# Reading the interface of a minibinder for ribosomal protein L7ae

The starting design is a helical minibinder of 84 residues, modelled against the 50S ribosomal protein L7ae from Synergistota.

Target sequence: MSQSKNEELMNILGLSRRAGILLIGQDHVFAAGRHNEKLVVIVTSDCSASVLRSLKPKVERGEAVLLKLDDTDRTALGSHLGVGSAQVVALPQGGLAKKVLAIYDRSDADEQNKSI

Starting binder: SPFSPADAALYIDIYIDYNPGLSERERREAEELARVARDPENARLFSEVWRRHVPPQPRSLAERRRRAREAVEEFRRRARRYLQ

Predicted starting complex, target first:
């Protein structure tokens, strides 16, 4: 369990929103993808299968990297961002996206894999 | 509330990072503005300028780039160290 990790991710997302660089909602995320923007896409634990299916072609082509927040649902993410509800957000690749990836890659997935 | 000096500098670094078409000179000028924004008076100016140009949820990344460029250009004109 990584309270520090989740806090760091939420802080970066909040900063990104204030900077106007955070894409919130599937309409904004898919529009950016159509303009050849490479994205780090972040989905909530309860992200719908429909949204995930729509993201799959971009991930398979290497145009997006998909991350899942296992401990945060759409209501919690939306409340943090001040938008009510959000099940998908994205950052264009760059410094902020690299920070998100670095934090995510230090996730509890290493501990789960080691424990098997 | 206004951006802290560290946040103002970071937003200019984000502008540089997300504008790959900047020339080397343009990049160096923006890097200097990020240092200039670390001054508290300039950070408050940058926060005012940024909020006027860049909404928290722009309609597209292309619009965000255009508005961020406008904000950085206004900040460049008005920051104390660039009033020559």
């Amino acid at each position: 369990m990584s309270q520090s990790k989740n806090e760091e991710l939420m802080n970066i997302l909040g900063l990104s929103r204030r900077a106007g660089i955070l894409l919130i909602g599937q309409d904004h995320v898919f529009a950016a993808g159509r303009h050849n923007e490479k994205l780090v896409v972040i989905v909530t634990s309860d992200c719908s299968a429909s949204v995930l299916r729509s993201l799959k072609p971009k991930v398979e082509r290497g145009e997006a990297v998909l991350l899942k927040l296992d401990d945060t649902d759409r209501t919690a993410l939306g409340s943090h961002l001040g938008v009510g509800s959000a099940q998908v957000v994205a950052l264009p690749q760059g410094g902020l996206a690299k920070k998100v990836l670095a934090i995510y890659d230090r996730s509890d997935a290493d501990e789960q894999n080691k424990s098997i | 509330s206004p951006f802290s000096p560290a946040d103002a500098a970071l937003y200019i670094d984000i502008y540089i990072d997300y504008n790959p078409g900047l020339s080397e000179r343009e990049r160096r000028e923006a890097e200097e503005l990020a240092r200039v924004a670390r001054d508290p008076e300039n950070a408050r100016l940058f926060s005012e300028v940024w909020r006027r140009h860049v909404p928290p949820q722009p309609r597209s990344l292309a619009e965000r780039r255009r508005r961020a460029r406008e904000a950085v250009e206004e900040f460049r004109r008005r920051a104390r160290r660039y009033l020559q």

On the binder's first helix, Leu10 and Tyr11 rest against target Leu15, with Tyr11 also reaching Arg18 and Ala19. Further along, binder Ile14, Asp17 and Tyr18 cover the target stretch from Pro92 to Leu96. Binder Trp50, on helix 3, touches target Ala19, and the following loop passes target Gly20 and Ile24. Helix 4 sets Leu61, Arg64 and Arg65 against target loops that include Ile21, Leu23 and Glu37.

All structures and outcomes here are computed predictions, and no binding has been measured. Each round is compared with the parent sequence, meaning the best design so far.

## Round 1: Y11R and L61V

What happens to binding in the variant with Y11R and L61V?

Prediction: It likely drops sharply, and the variant cannot be placed reliably on the target. In the parent, binder Tyr11 lies against target Arg18, while Leu61 fits against target Leu23, Glu37 and Pro92. Arginine may bring like charges together and valine may fall short of its partners, but the two effects cannot be separated here.

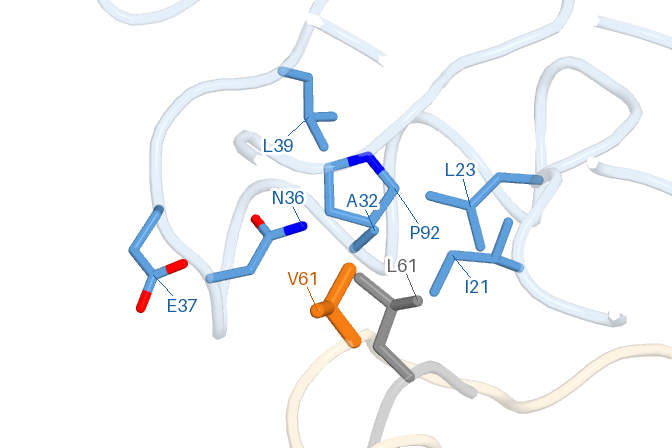
L61V is shown near target Leu23, Glu37 and Pro92, with the old side chain gray, the new one orange and target residues blue. Only one of the repeated predictions is pictured each time, with dashes for its possible hydrogen bonds; the text follows the consensus of the predictions, so the two can differ.

## Round 2: Y18M and R38E

Imagine a binder that differs from the parent sequence only by Y18M and R38E. How would its affinity compare?

Prediction: Much lower affinity is expected, with no dependable binding arrangement. Binder Tyr18 normally covers target Ile21 and Pro92 through Gly94, and hydrogen bonds to the Pro92 backbone. A methionine side chain cannot donate that bond. Binder Arg38, on helix 2, has no lasting target contact, though reversing its charge could matter indirectly.

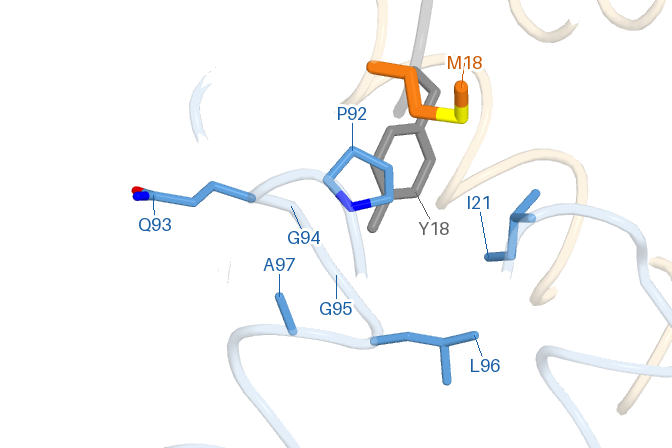
Y18M is shown beside target Ile21, Pro92, Gln93 and Gly94.

## Round 3: D7W, Y18S and P58T

Put plainly, do D7W, Y18S and P58T help or harm binding?

Prediction: They harm it badly, leaving the modelled complex uncertain. Serine is probably too short to replace binder Tyr18. Tryptophan adds bulk where binder Asp7 only grazes target Leu15 and Arg18, and threonine replaces a rigid loop proline beside target Gly20. Any of these could contribute.

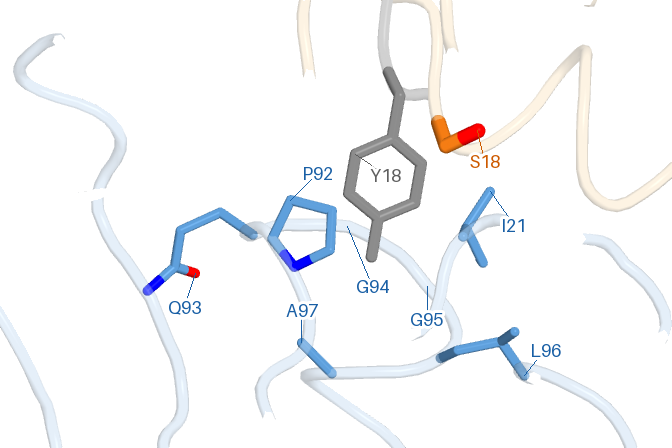
Y18S is shown with target Ile21 and the stretch from Pro92 to Ala97.

## Round 4: Y11T and W50M

True or false: with Y11T and W50M, the binder no longer binds as well as the parent sequence.

Prediction: False; it is expected to bind about as well. Binder Thr11 keeps only target Ala19 among tyrosine's partners, Met50 just brushes that residue, and Pro58 loses contact with target Gly20. Neither aromatic ring appears essential in this setting. With no gain, the parent stays unchanged.

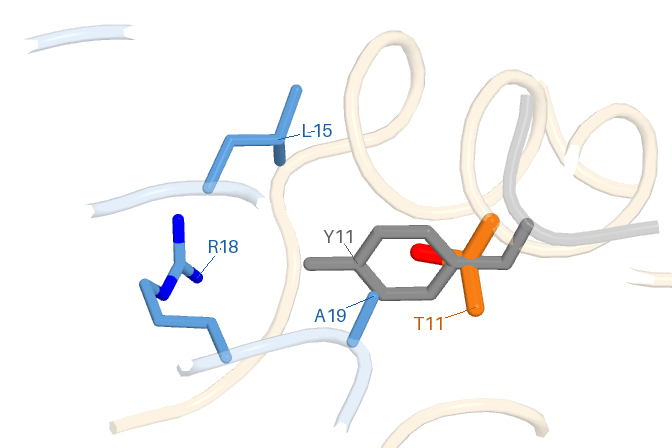
Y11T is shown facing target Leu15, Arg18 and Ala19.

## Round 5: Y11K

What happens to binding in the Y11K variant?

Prediction: It likely goes down, and the binder's placement becomes unclear. Lysine puts a positive charge where tyrosine meets the target's nonpolar Leu15 and Ala19 and its positive Arg18. Since the smaller threonine is tolerated in round 4, charge seems a better explanation than loss of the ring.

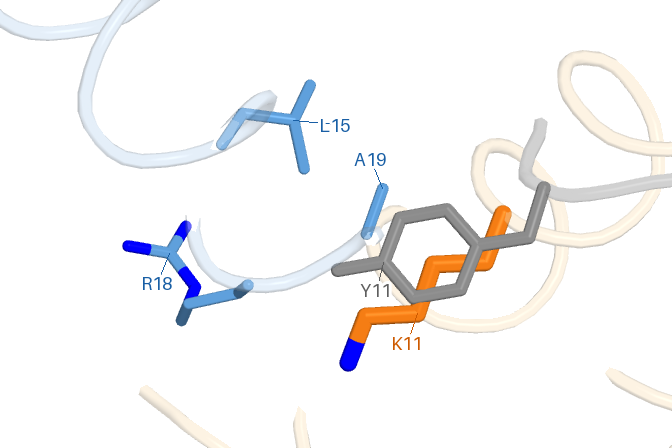
Y11K is shown next to target Leu15, Arg18 and Ala19.

## Round 6: D7R and Q57I

Suppose the only substitutions are D7R and Q57I. How would affinity compare with the parent's?

Prediction: It would probably be far lower, and no convincing complex emerges. D7R turns a negative charge positive near target Arg18, which may cause repulsion. Q57I puts a branched, nonpolar side chain in the binder loop where glutamine meets target Ile24. Neither substitution is tested alone.

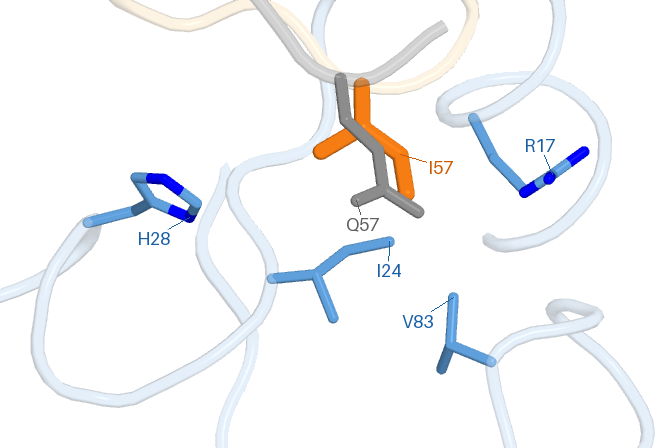
Q57I is shown among target Arg17, Ile24, His28 and Val83.

## Round 7: W50V, P58Y and R64I

Do W50V, P58Y and R64I together help or harm binding?

Prediction: They harm modelled binding, and the new contacts cannot be trusted. All three parent residues gather around target Ala19, Gly20 and Ile21, with binder Arg64 hydrogen bonding to the Ala19 backbone. Reshaping three neighbouring side chains may spoil the fit around this turn.

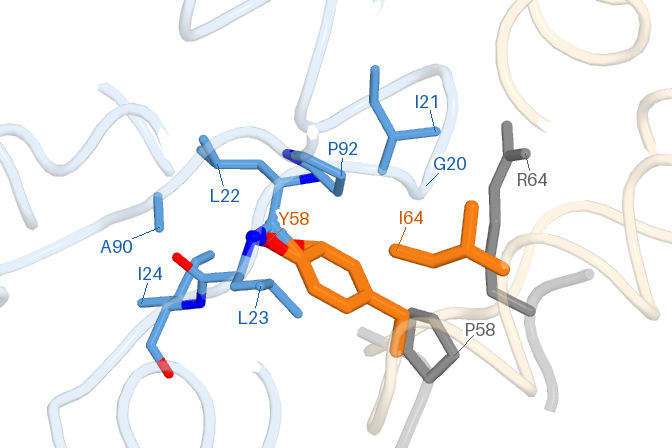
P58Y and R64I are shown along the target loop from Gly20 to Ile24.

## Round 8: D17S, Y18A and L61Y

True or false: D17S, Y18A and L61Y leave the binder weaker than the parent sequence.

Prediction: True; computed binding is far weaker, without a settled position on the target. Binder Asp17 and Tyr18 normally hydrogen bond to the backbone of target Gly95 and Pro92, respectively. Shortening both may release that segment, while tyrosine may crowd the space that binder Leu61 occupies.

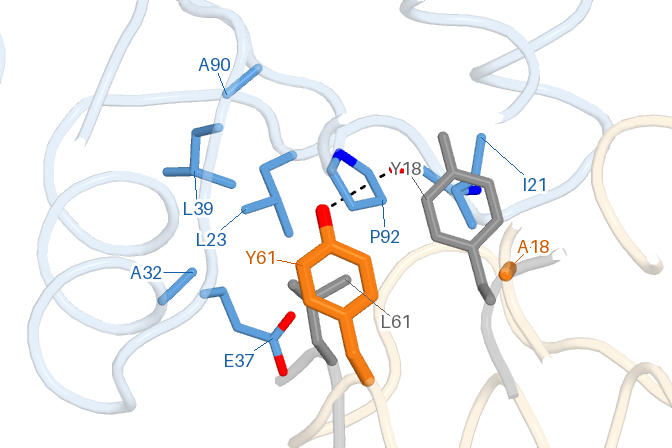
L61Y and Y18A are shown around target Ile21, Leu23, Glu37 and Pro92.

## Round 9: D17L, W50I and R64K

What happens to binding with D17L, W50I and R64K?

Prediction: It likely falls steeply, and the model offers no reliable fit. Leucine cannot reproduce binder Asp17's hydrogen bond to target Gly95. Isoleucine and lysine also alter two side chains that meet target Ala19, so the cause is not isolated.

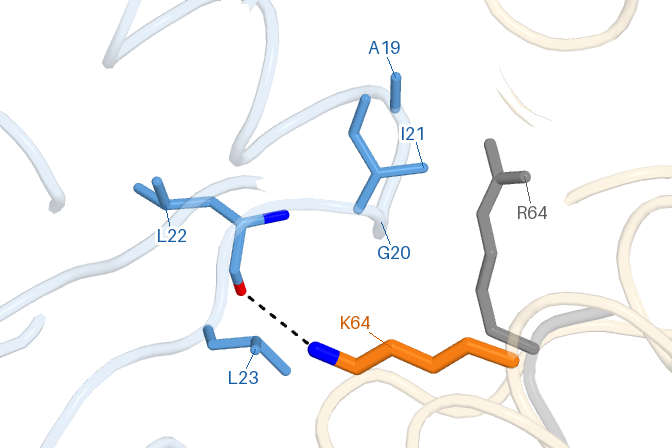
R64K is shown beside target Ala19, Gly20 and Ile21.

## Round 10: D17L

Imagine the parent sequence with D17L alone. How would its affinity compare?

Prediction: Much lower affinity is expected, again with uncertain placement. Binder Asp17 sits against target Gly94 and bonds to the backbone of Gly95, where a helix begins. Exposed backbone NH groups at a helix start suit a carboxylate, and leucine offers them no partner. This substitution could be enough to explain round 9.

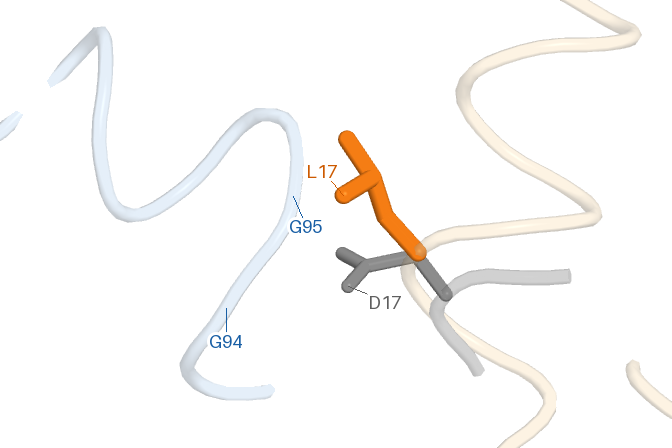
D17L is shown next to target Gly94 and Gly95.

## Round 11: R64E

In plain terms, does R64E help or harm binding?

Prediction: It is expected to do severe harm, and no clear binding mode remains. Binder Arg64 lies across target Gly20 and Ile21 and bonds to the Ala19 backbone. Glutamate would bring a negative charge toward a carbonyl oxygen and a nonpolar surface, probably a poor match for both.

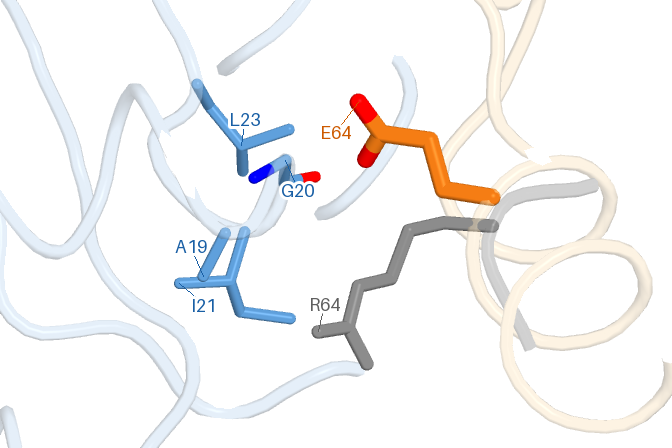
R64E is shown near target Ala19, Gly20 and Ile21, with the variant laid onto the parent's pose.

## Round 12: R65K

True or false: with R65K, the binder holds the target less well than the parent does.

Prediction: True; predicted binding weakens and the arrangement is doubtful. Binder Arg65 forms a salt bridge with target Glu37. Lysine keeps the charge, so arginine's longer reach or forked hydrogen bonding group may be what matters here.

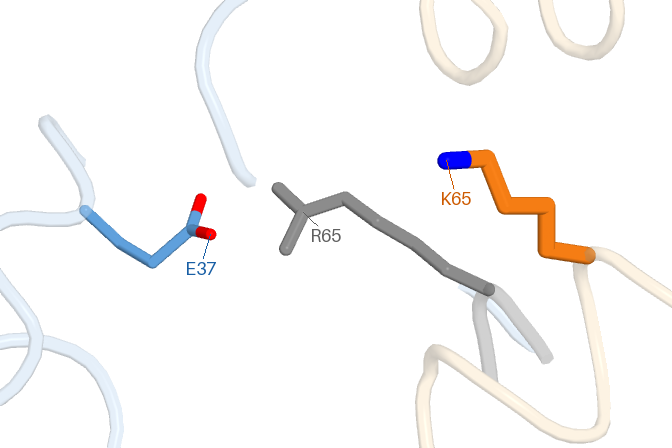
R65K is shown opposite target Glu37.

## Round 13: Y11I and R64F

What happens to binding in the variant with Y11I and R64F?

Prediction: It likely rises greatly. Binder Ile11 keeps target Leu15 and Ala19 but leaves Arg18. Phe64 still covers target Gly20 and Ile21 and gives up the hydrogen bond to the Ala19 backbone, which now bonds to binder Trp50.

A flat ring plausibly suits the backbone exposed at glycine, and isoleucine suits its nonpolar neighbours, though neither can take sole credit. Both substitutions pass into the new parent sequence.

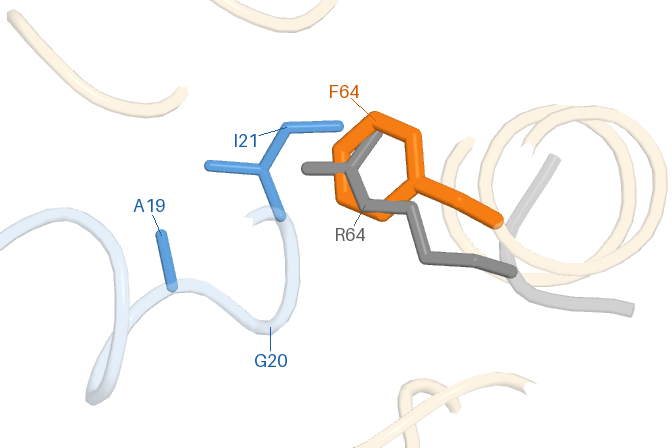
R64F is shown against target Ala19, Gly20 and Ile21.

## Round 14: P58L

Picture this new parent with only P58L added. How would its affinity compare?

Prediction: Higher affinity is expected. Where proline touches target Gly20, binder Leu58 reaches Ile21, Leu23 and Pro92 and forms a hydrogen bond between its backbone and that of target Leu22. Leucine offers a longer nonpolar side chain and the backbone NH that proline lacks, and either may help.

Binder Pro56 and Leu61 gain backbone hydrogen bonds to target Arg17 and Glu37, respectively. Binder Gln57 loses a hydrogen bond to target His28, and Arg65 loses its salt bridge. P58L is carried forward.

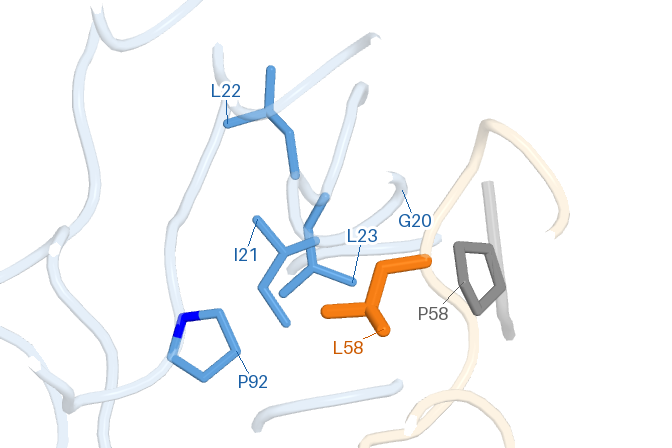
P58L is shown with target Gly20 through Leu23 and Pro92.

## Round 15: Y18G and Q57I

Do Y18G and Q57I help or harm binding?

Prediction: They harm it greatly, and the modelled binder sits differently. Tyrosine's contacts with target Ile21, Pro92 and Gly94 give way to a backbone hydrogen bond from Gly18 to target Lys98. Binder Gln57 bonds to the target Ile24 backbone and touches His28, whereas Ile57 finds no consistent partner. Losing both attachments may explain the shift, and the parent stays.

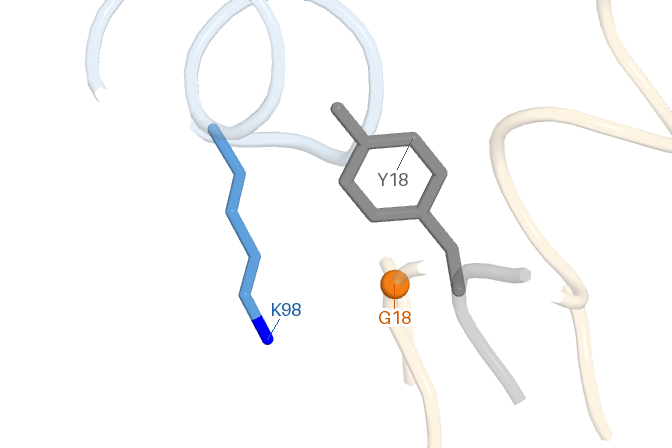
Y18G is shown near target Lys98, with the old binder laid onto the new pose.

## Round 16: Y18T

True or false: with Y18T, the binder no longer matches the parent's affinity.

Prediction: True; it is expected to bind less well. Binder Thr18 only skims target Gln93, apparently too short to replace tyrosine's packing and backbone hydrogen bond. Binder Asp7 loses a salt bridge to target Arg18, and Leu61 its hydrogen bond to target Glu37. New contacts from the binder's N-terminus to target Leu15 and Arg18 do not make up the difference.

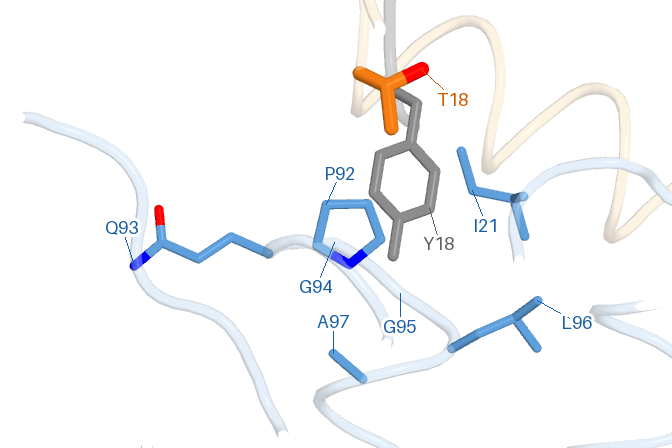
Y18T is shown beside target Ile21, Pro92, Gln93 and Gly94.

## Round 17: Y18Q, P56L and R59A

What happens to binding with Y18Q, P56L and R59A?

Prediction: It likely goes up. Binder Gln18 keeps target Ile21 and Pro92 and bonds to the backbone of Gln93 instead of Pro92, suggesting that a long polar side chain can stand in for tyrosine. In the loop, Leu56 keeps the backbone hydrogen bond to target Arg17 and adds packing against Arg17 and Arg18. Ala59 grazes target His28, where arginine had no regular contact.

Elsewhere, binder Phe3 meets target Leu15, Leu61 regains target Leu23, and Arg65 recovers its salt bridge, while Leu58 lets go of target Ile21, Leu22 and Leu23. The gain belongs to the three substitutions together, and all are kept.

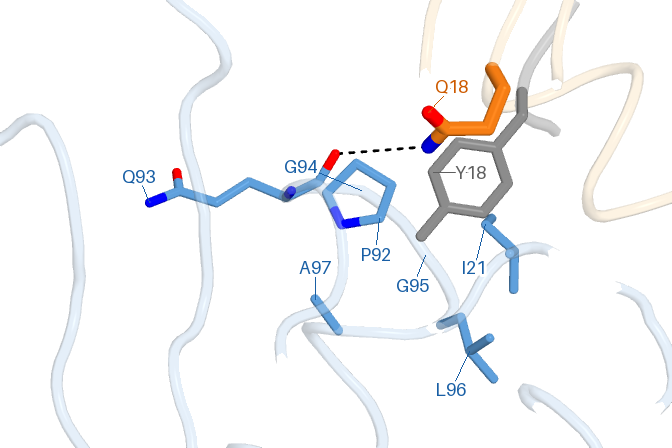
Y18Q is shown with target Ile21, Pro92 and Gln93.

## The resulting design

The round 17 variant is the best overall, with predicted binding far better than the start. It carries Y11I, Y18Q, P56L, P58L, R59A and R64F.

Final binder: SPFSPADAALIIDIYIDQNPGLSERERREAEELARVARDPENARLFSEVWRRHVPLQLASLAEFRRRAREAVEEFRRRARRYLQ

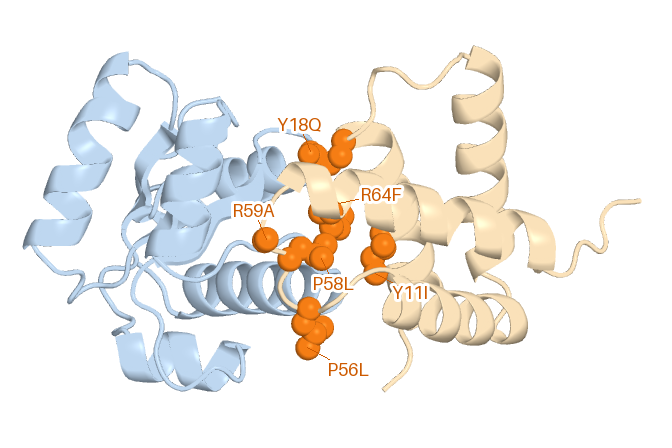
The final complex has the target in pale blue and the binder in pale orange, with side chains that differ from the start as orange spheres.

## What this target wants from a binder

The predictions favor nonpolar cover for target Leu15 and Ala19 through Ile21, supplied in part by binder Ile11 and Phe64, with Trp50 bonding to the Ala19 backbone. Leucine is favored over proline at binder position 58, although the contacts it gains do not all persist. The best design also uses Leu56 against target Arg17 and Arg18, and Leu61 against target Leu23 and Pro92.

Along target Pro92 to Gly95, the predictions favor side chains that hydrogen bond to backbone: aspartate at binder position 17, and tyrosine or, in the combination tested, glutamine at 18. Arginine is preferred to lysine at binder position 65, opposite target Glu37.

The predictions argue against a positive charge at binder position 11, a negative charge at 64, leucine at 17 and a short side chain at 18.